# Fitting an antibody to a basic helix-turn-helix surface

A surface that mixes arginines and lysines with exposed hydrophobic side chains poses a chemical problem: a binder must cover the greasy parts without stranding charges away from water. The target here is such a surface, on an HTH luxR-type domain-containing protein from Bacteroidota.

Target sequence: MYTGRYWVHLNMHHIPFSAPSVIVFNQRELMILNMIAEGLTNKEIGEKVFSSKRTVDSIRISMLRKSKSRNTAALIACSFRLGILT

Starting antibody Fv: VH: QVQLVQSGAEVKKPGASVKVSCKASGYDLEYYTTGWFRQAPGQGLEWIGDILAFYGTINYNEIFKGKATMTADTSTNTAYMELSSLRSEDTAVYYCSRFNKDGILDYWGQGTLVTVSS VL: DIQMTQRPDSLSASVGDRVTMSCKSSQSLYSLLDGKNDLTWYQQKPGQPPKLLIYWASTLESGVPDRFSGSGSGTDFTFTISSLQPEDIATYYCQNGNSDPVTFGQGTKVEIK

The two are predicted to dock like this:
Amino acid sequence: MYTGRYWVHLNMHHIPFSAPSVIVFNQRELMILNMIAEGLTNKEIGEKVFSSKRTVDSIRISMLRKSKSRNTAALIACSFRLGILT
Amino acid sequence: QVQLVQSGAEVKKPGASVKVSCKASGYDLEYYTTGWFRQAPGQGLEWIGDILAFYGTINYNEIFKGKATMTADTSTNTAYMELSSLRSEDTAVYYCSRFNKDGILDYWGQGTLVTVSS
Amino acid sequence: DIQMTQRPDSLSASVGDRVTMSCKSSQSLYSLLDGKNDLTWYQQKPGQPPKLLIYWASTLESGVPDRFSGSGSGTDFTFTISSLQPEDIATYYCQNGNSDPVTFGQGTKVEIK
């Protein structure tokens, strides 16, 4: 069966995703990323790692900009898609 | 080059309000926490609070809640701190400073002297 | 609240002398996130804002002369000027960067004999 644009594979999840630019999160960023994924607030994260919430905020902003994510939900989704979170 | 430029000195009467500005250049103020501090004559430094426009978060030192109000205008790259119900003990130099990405106060404004006298 | 206590309150020394001062915090300033102690040292000259010298207890800020150094961990910290210069006349402050409220030591005033 052929229809120009509709010859798109019915199995879309097998179309190769173009390899994105490598996103490298450092150890501090990965630590914060995992805690965000567990639902902790910046204050809770700061208390857990004995650091200020301002430092946590700054690391969170760094990850958003590195991943070009608009918000935390997009960051988490991107991180799972790229295999940074499992 | 990073710079913080504050508004000029103010002389106020008790009960008045004052609004101090802190214009950032060389970086986007939206993405960095701006802290406010005061230093009374011959005294050390005291944290008033801080603001991060990106998340819309504001933290006040408990003793300044209801006294200080912090805002930021990202379109002009400027932070503001307003003090209400001024008293003579509010006479001090007021500083803004930037927390960098590591949470360290790396750049400071030149200071704004606020004098409260009858 | 983390109390920051500096000693001495003031000192007087000659040009070329080694100068040391201490800063003690009422709680540990160690951060698991940074892997470092969140202790910062500032220099303040009369009529000027504080100037960042040292962060994370021992890391020298870019452009700061290497005669300035910091050491210590947990609750006990030391700031050293290896060879005092005339331009080092100032008050030196330590600052808690670990938790709120942000707190400073009362300062150590350094003068030339």

All structures and outcomes here are predicted by a structural model, and none has been checked by experiment. Antibody residues carry H: (heavy) or L: (light) and are numbered sequentially along each chain; target residues have no prefix. Each design is made from, and compared with, the best design so far.

## The Ile61 patch and the Phe50 loop

Problem: What does H:Tyr31Arg/H:Phe54Gln do?

Solution: The design ranks worse, and the model cannot place it reliably. Originally H:Tyr31 rests against Ile61 and Arg65, and H:Phe54 against Ile61 and Leu64. Polar replacements probably cover this patch poorly, and the arginine may repel Arg65.

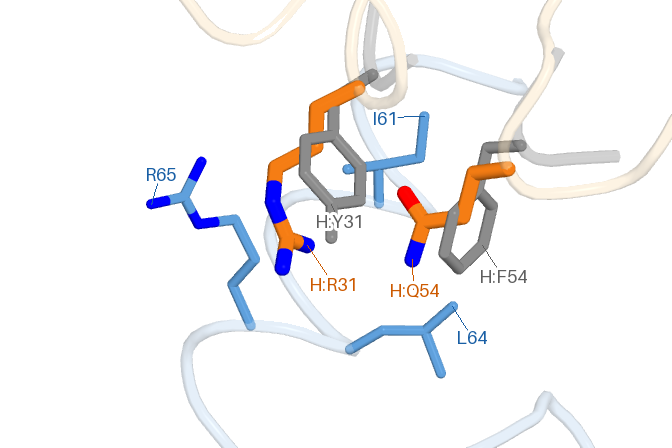
H:Tyr31Arg/H:Phe54Gln near Ile61, Leu64 and Arg65, with old side chains gray, new ones orange and target residues blue. Dashes in these pictures mark polar contacts in a single prediction; the text goes by what most predictions agree on, which may be fewer bonds.

Problem: How does L:Gly97Glu fare in CDR-L3?

Solution: Computed binding is about the same. Glycine only grazes Ser52, and glutamate grazes Ser52 and Thr55 without finding a charged partner.

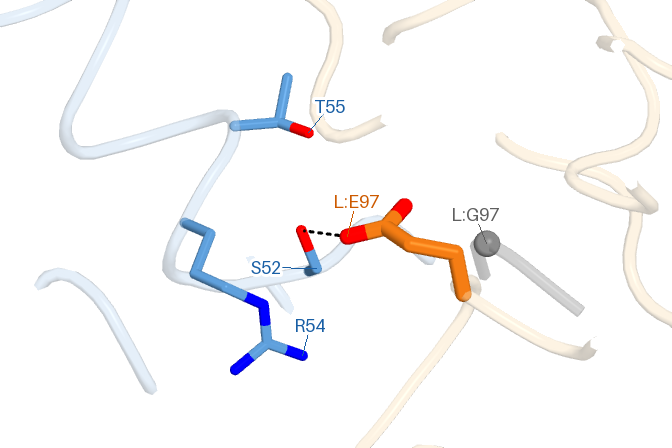
L:Gly97Glu beside Ser52, Arg54 and Thr55.

Problem: What follows from L:Leu33Asn in CDR-L1?

Solution: The modelled interaction gets much weaker, with no dependable pose. The leucine nestles among Arg28, Ile32, Val49, Ser51 and Ile59 while its backbone hydrogen-bonds to Val49. Asparagine is similar in size but polar, which probably suits this largely hydrophobic pocket badly.

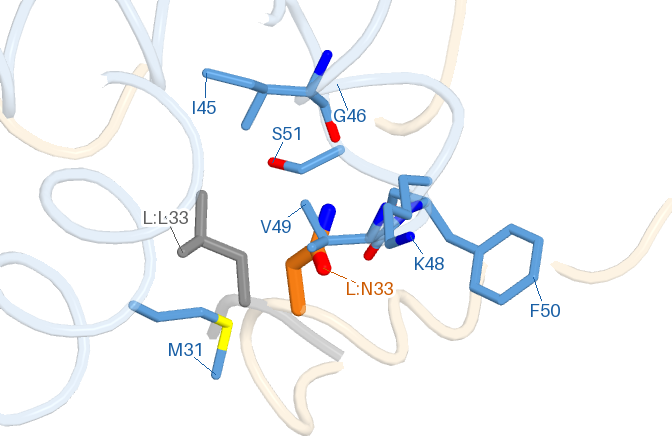
L:Leu33Asn overlaid on the earlier design's pose, near Met31, Val49, Phe50 and Ser51.

Problem: What about its neighbour, with L:Leu32Tyr?

Solution: The ranking hardly moves. Tyrosine, like leucine, lies against Val49 and Phe50 and keeps the backbone hydrogen bond to Val49, so the ring adds no evident contact.

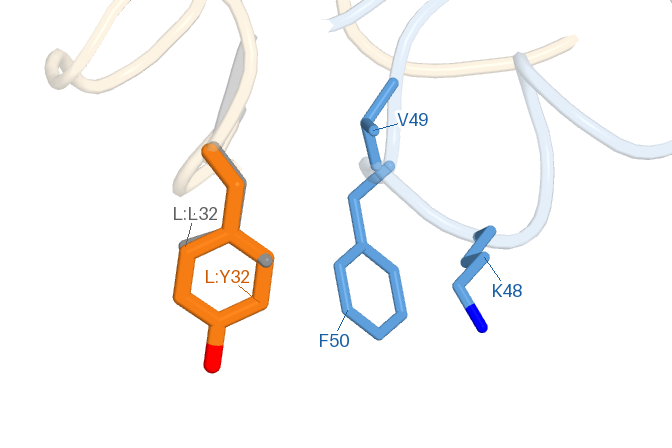
L:Leu32Tyr beside Lys48, Val49 and Phe50.

Problem: What happens when H:Tyr55Phe removes a hydroxyl from CDR-H2?

Solution: Computed binding goes up, making this the best design so far. Tyrosine contacts Asp57 and Ile61, whereas phenylalanine also reaches Arg60 and Leu64. Without a hydroxyl to keep solvated, the ring can presumably settle more fully against the helix.

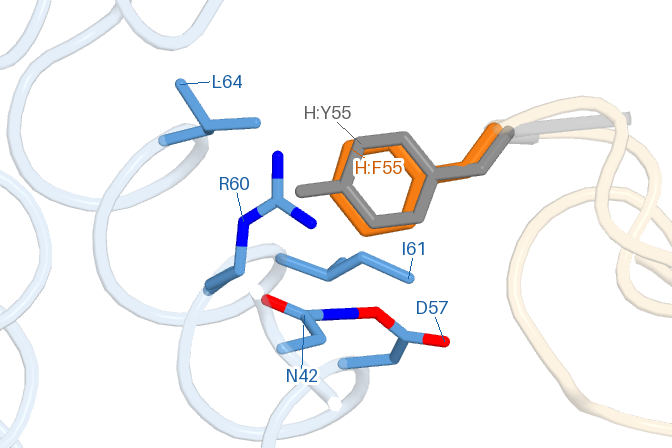
H:Tyr55Phe with Asp57, Arg60, Ile61 and Leu64.

## CDR-H3 and the light-chain loops

Problem: How does H:Gly103Leu change matters?

Solution: It is expected to hurt greatly, and the model no longer settles on a pose. The glycine merely brushes Thr55, so lost contacts explain little. Leucine may crowd the helix or disturb a loop shape that needs glycine.

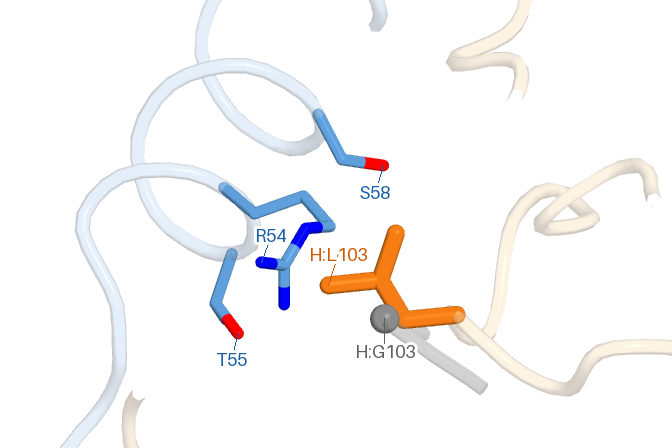
H:Gly103Leu near Arg54, Thr55 and Ser58.

Problem: What comes of L:Leu32Ala/L:Asn98Val?

Solution: The design ranks about level, and neither substitution is kept. Alanine loses contact with Phe50, and valine gives up asparagine's hydrogen bond to the Phe50 backbone. The backbone bonds from these positions to Val49 and Ser52 survive and may matter more than the side chains.

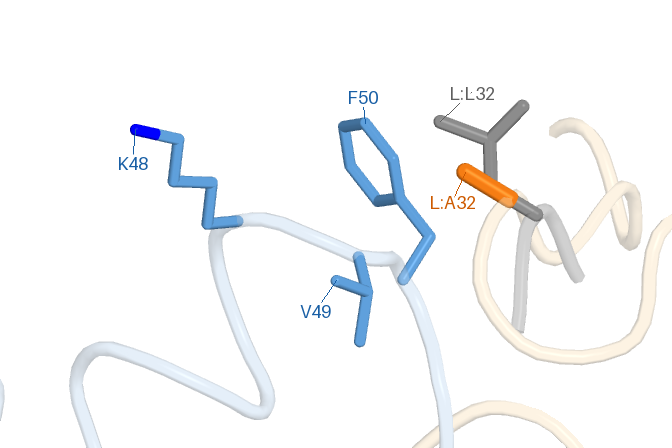
L:Leu32Ala beside Lys48, Val49 and Phe50.

Problem: And what of H:Lys101Pro/L:Asn98Val?

Solution: This is expected to be a stronger binder, and both substitutions carry forward. H:Lys101 makes a backbone hydrogen bond to Ser58 but holds its positive charge near Arg65. Proline drops both features and lightly touches Arg28, Thr55, Ser58 and Ile59, while valine again keeps only the backbone bond to Ser52. Relief of repulsion is plausible, though neither substitution is tested alone.

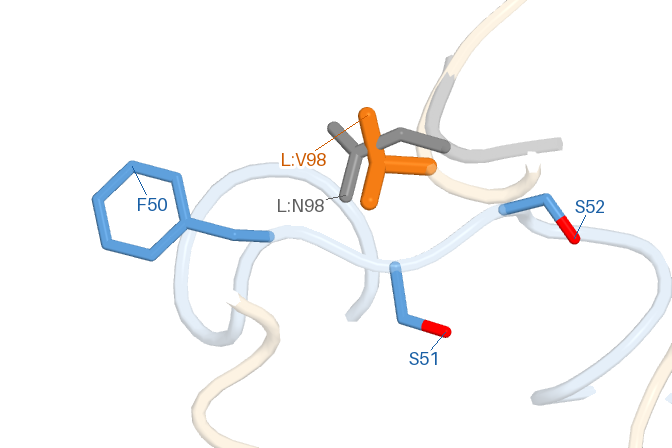
L:Asn98Val beside Phe50, Ser51 and Ser52.

## Around Arg54 and Arg28

Problem: Where does H:Tyr31Asp/L:Asp100Pro lead?

Solution: Computed binding goes down sharply, leaving no trustworthy pose. The pair removes both the ring lying against Ile61 and Arg65 and a salt bridge to Arg54. Either loss could matter, as could proline's constraint on CDR-L3.

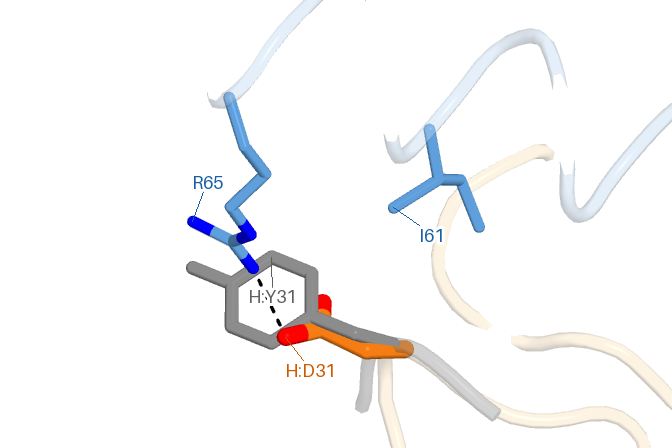
H:Tyr31Asp near Ile61 and Arg65.

Problem: What is the effect of H:Phe55Val/H:Asp102Glu?

Solution: The design ranks far worse. Glutamate preserves the salt bridge to Arg28, but valine only skims Asp57, Ile61 and Leu64 and misses Arg60. Its shorter reach is the likelier cause, although the pair cannot be separated.

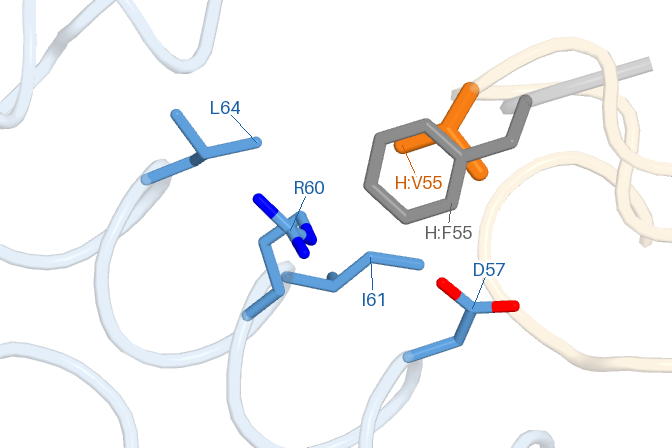
H:Phe55Val with Asp57, Arg60, Ile61 and Leu64.

Problem: How does L:Leu33Asn/L:Asp34Ser turn out?

Solution: It is expected to be a weaker binder. Asparagine stays against Arg28, Val49 and Ser51 but loses Ile32 and Ile59, again suggesting that the pocket prefers a hydrophobic occupant. Serine forfeits a salt bridge to Arg28. Elsewhere, L:Ser31 gains a hydrogen bond to the Val49 backbone, and H:Asp50 sits less snugly against Arg54.

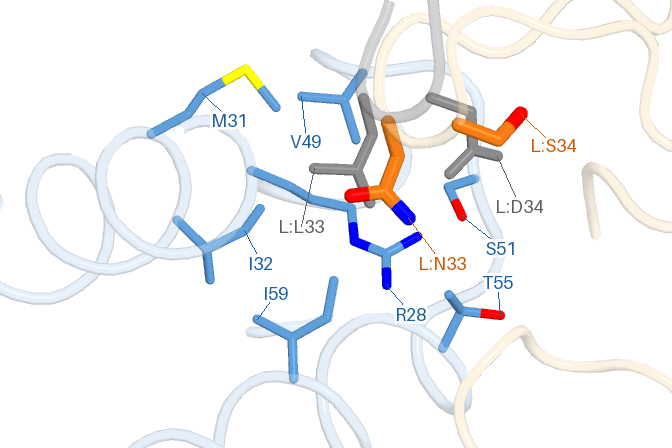
L:Leu33Asn/L:Asp34Ser among Arg28, Ile32, Val49, Ser51 and Ile59.

Problem: What does L:Asp38Leu/L:Pro101Val bring?

Solution: The modelled interaction gets stronger, and this becomes the best design so far. Leucine brushes Phe50 as well as the Ser51 that aspartate grazes, and position 101 makes no lasting target contact either way. The effect therefore looks indirect: L:Ser31 gains hydrogen bonds to Ser51 and the Val49 backbone, and L:Val98 now leans on Phe50. Meanwhile L:Asp100 loses its salt bridge to Arg54, and H:Asp50 keeps its own but fits less closely.

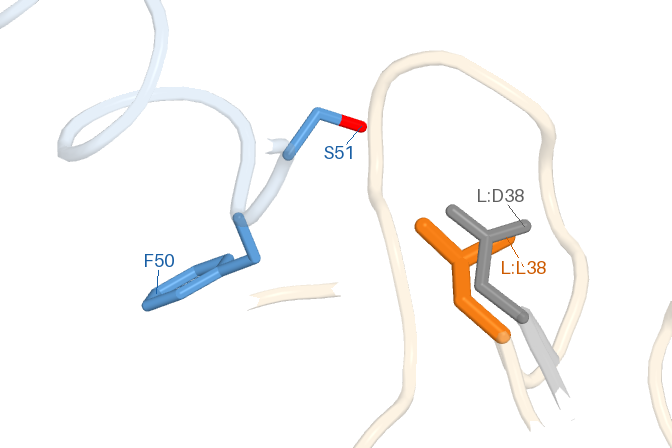
L:Asp38Leu beside Phe50 and Ser51.

## CDR-H2 and the light-chain rim

Problem: What results from H:Leu52Met/H:Phe54Leu?

Solution: Computed binding goes down. Both new side chains still meet Ile61, but position 52 loses Asp57 and position 54 loses Leu64. Shape seems to count here as well as hydrophobicity.

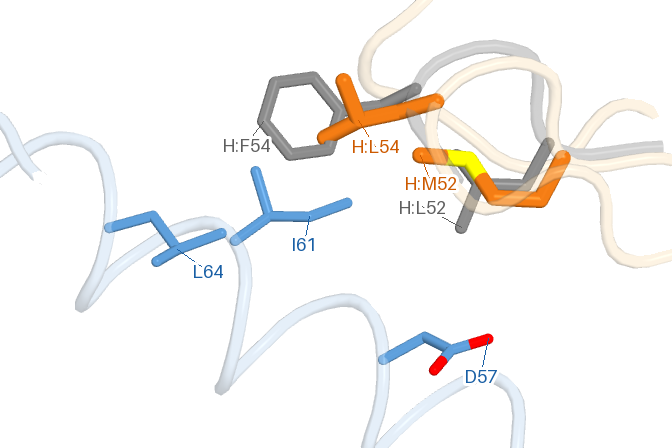
H:Leu52Met/H:Phe54Leu with Asp57, Ile61 and Leu64.

Problem: How does the design respond to L:Tyr30Asn?

Solution: Its rank is essentially unchanged. Both residues make only glancing contact with Phe50, as fits a position at the edge of the interface.

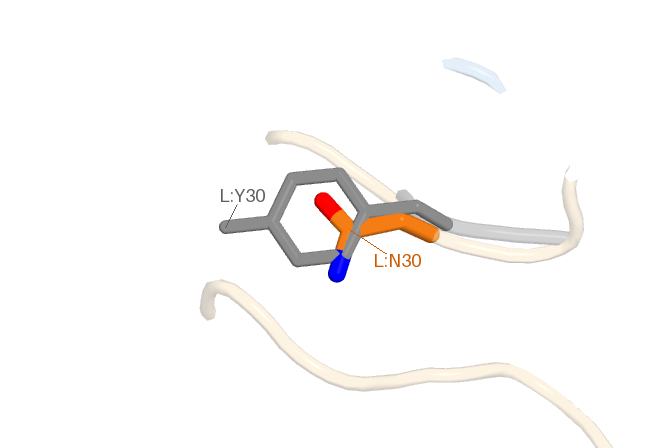
L:Tyr30Asn, with no target residue close enough to be drawn.

Problem: What does H:Leu52Asn/L:Asp100Tyr do?

Solution: The pair is expected to hurt badly. Asparagine loses Asp57 and scarcely reaches Ile61. L:Asp100 by now lies against Lys53 and hydrogen-bonds to its backbone; tyrosine loses both contacts, retaining only a backbone bond to Arg54. H:Asp50 closes in on Arg54, but hydrogen bonds vanish from H:Asn59 to Lys53 and from L:Ser31 to Phe50 and Ser51, suggesting a wider disturbance.

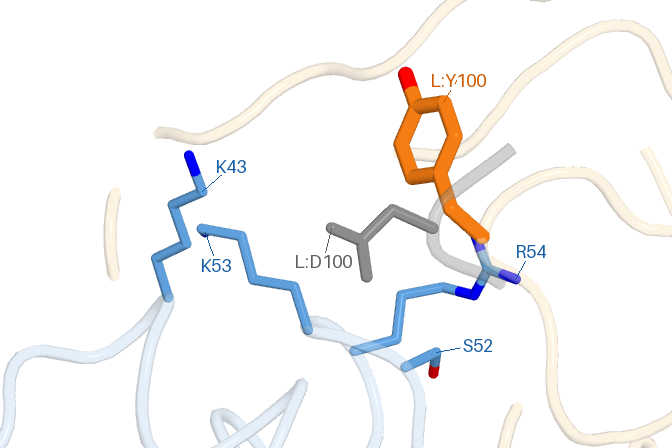
L:Asp100Tyr near Lys43, Ser52, Lys53 and Arg54.

Problem: How does H:Asp50Glu/L:Asp34Asn compare?

Solution: Computed binding holds roughly steady, and neither substitution is kept. Glutamate maintains the salt bridge to Arg54 and fits against it more closely, while asparagine gives up the bridge to Arg28. The effects may cancel, or both may be small.

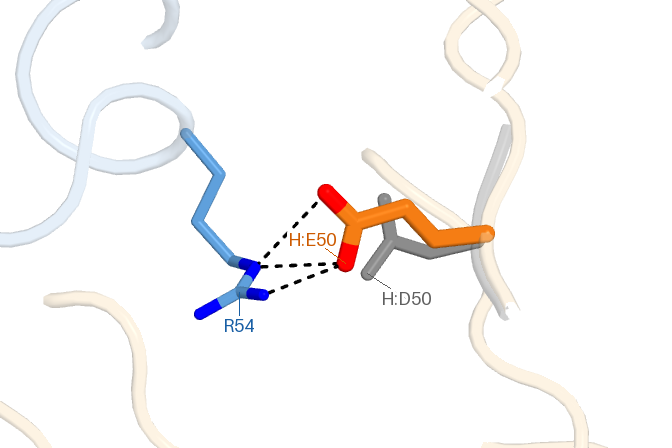
H:Asp50Glu beside Arg54.

Problem: What about H:Asp50Leu/L:Val98Ile?

Solution: The modelled interaction gets far weaker. Isoleucine reproduces valine's contacts with Phe50 and Ser52, but leucine cannot form the salt bridge to Arg54. Hydrogen bonds from H:Asn59 to Lys53 and from L:Ser31 to Val49 and Ser51 also disappear. Depriving Arg54 of its counter-charge is the likelier explanation, though it is not isolated.

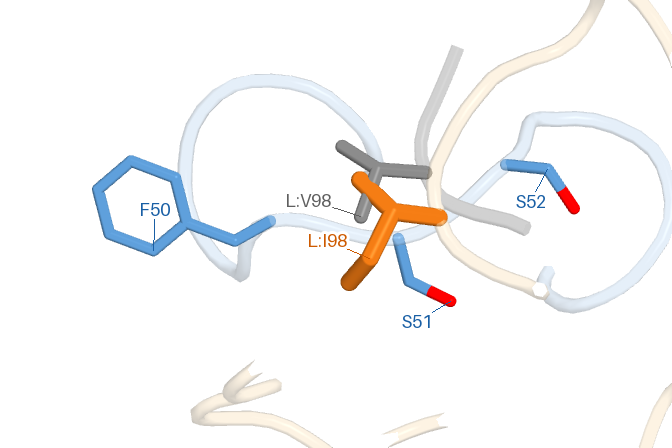
L:Val98Ile beside Phe50, Ser51 and Ser52.

Problem: What happens with H:Leu52Lys?

Solution: The design ranks worse. Lysine keeps leucine's contacts with Asp57 and Ile61 and adds a hydrogen bond to Ser58, so the contacts do not explain the drop. Partly burying a positive charge on this basic surface may be the cost.

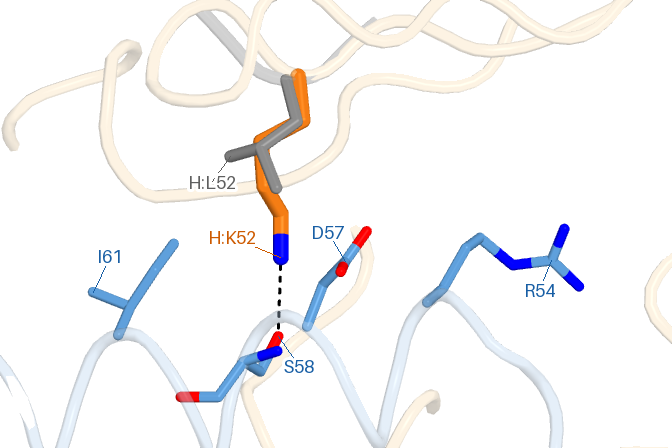
H:Leu52Lys near Arg54, Asp57, Ser58 and Ile61.

## What the target wants

The best design overall carries H:Tyr55Phe/H:Lys101Pro/L:Asp38Leu/L:Asn98Val/L:Pro101Val. It ranks far better than the start, and its interface is predicted with confidence.

Final sequence: VH: QVQLVQSGAEVKKPGASVKVSCKASGYDLEYYTTGWFRQAPGQGLEWIGDILAFFGTINYNEIFKGKATMTADTSTNTAYMELSSLRSEDTAVYYCSRFNPDGILDYWGQGTLVTVSS VL: DIQMTQRPDSLSASVGDRVTMSCKSSQSLYSLLDGKNLLTWYQQKPGQPPKLLIYWASTLESGVPDRFSGSGSGTDFTFTISSLQPEDIATYYCQNGVSDVVTFGQGTKVEIK

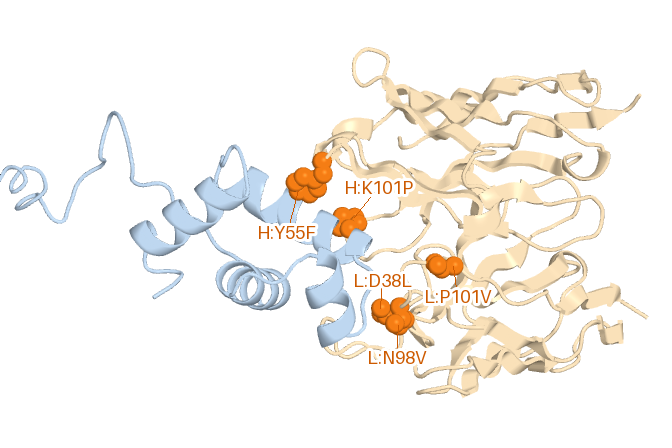
The final complex, with the target pale blue, the binder pale orange and side chains that differ from the start as orange spheres.

The predictions favor broad hydrophobic cover over Ile61 and Leu64, supplied by H:Tyr31, H:Leu52, H:Phe54 and H:Phe55, with phenylalanine preferred to tyrosine at 55. They also favor leucine at L:33, in the pocket lined by Ile32, Val49 and Ile59.

Arg54 appears to want an acid at H:50, either aspartate or glutamate. Arg28 pairs with H:Asp102 and L:Asp34, though the latter may be dispensable. L:Asp100 and H:Asn59 supply polar partners for Lys53. The stretch from Val49 to Ser52 is held by hydrogen bonds from L:Ser31 and the backbones of L:32 and L:98, and side chains at L:30, L:32, L:97 and L:98 seem to have some freedom.

The predictions argue against bulk at H:Gly103, shorter or polar residues on the hydrophobic patches, and positive charge at H:52 or near Arg65. Much of this evidence comes from paired substitutions, so it supports the overall pattern more firmly than any single position.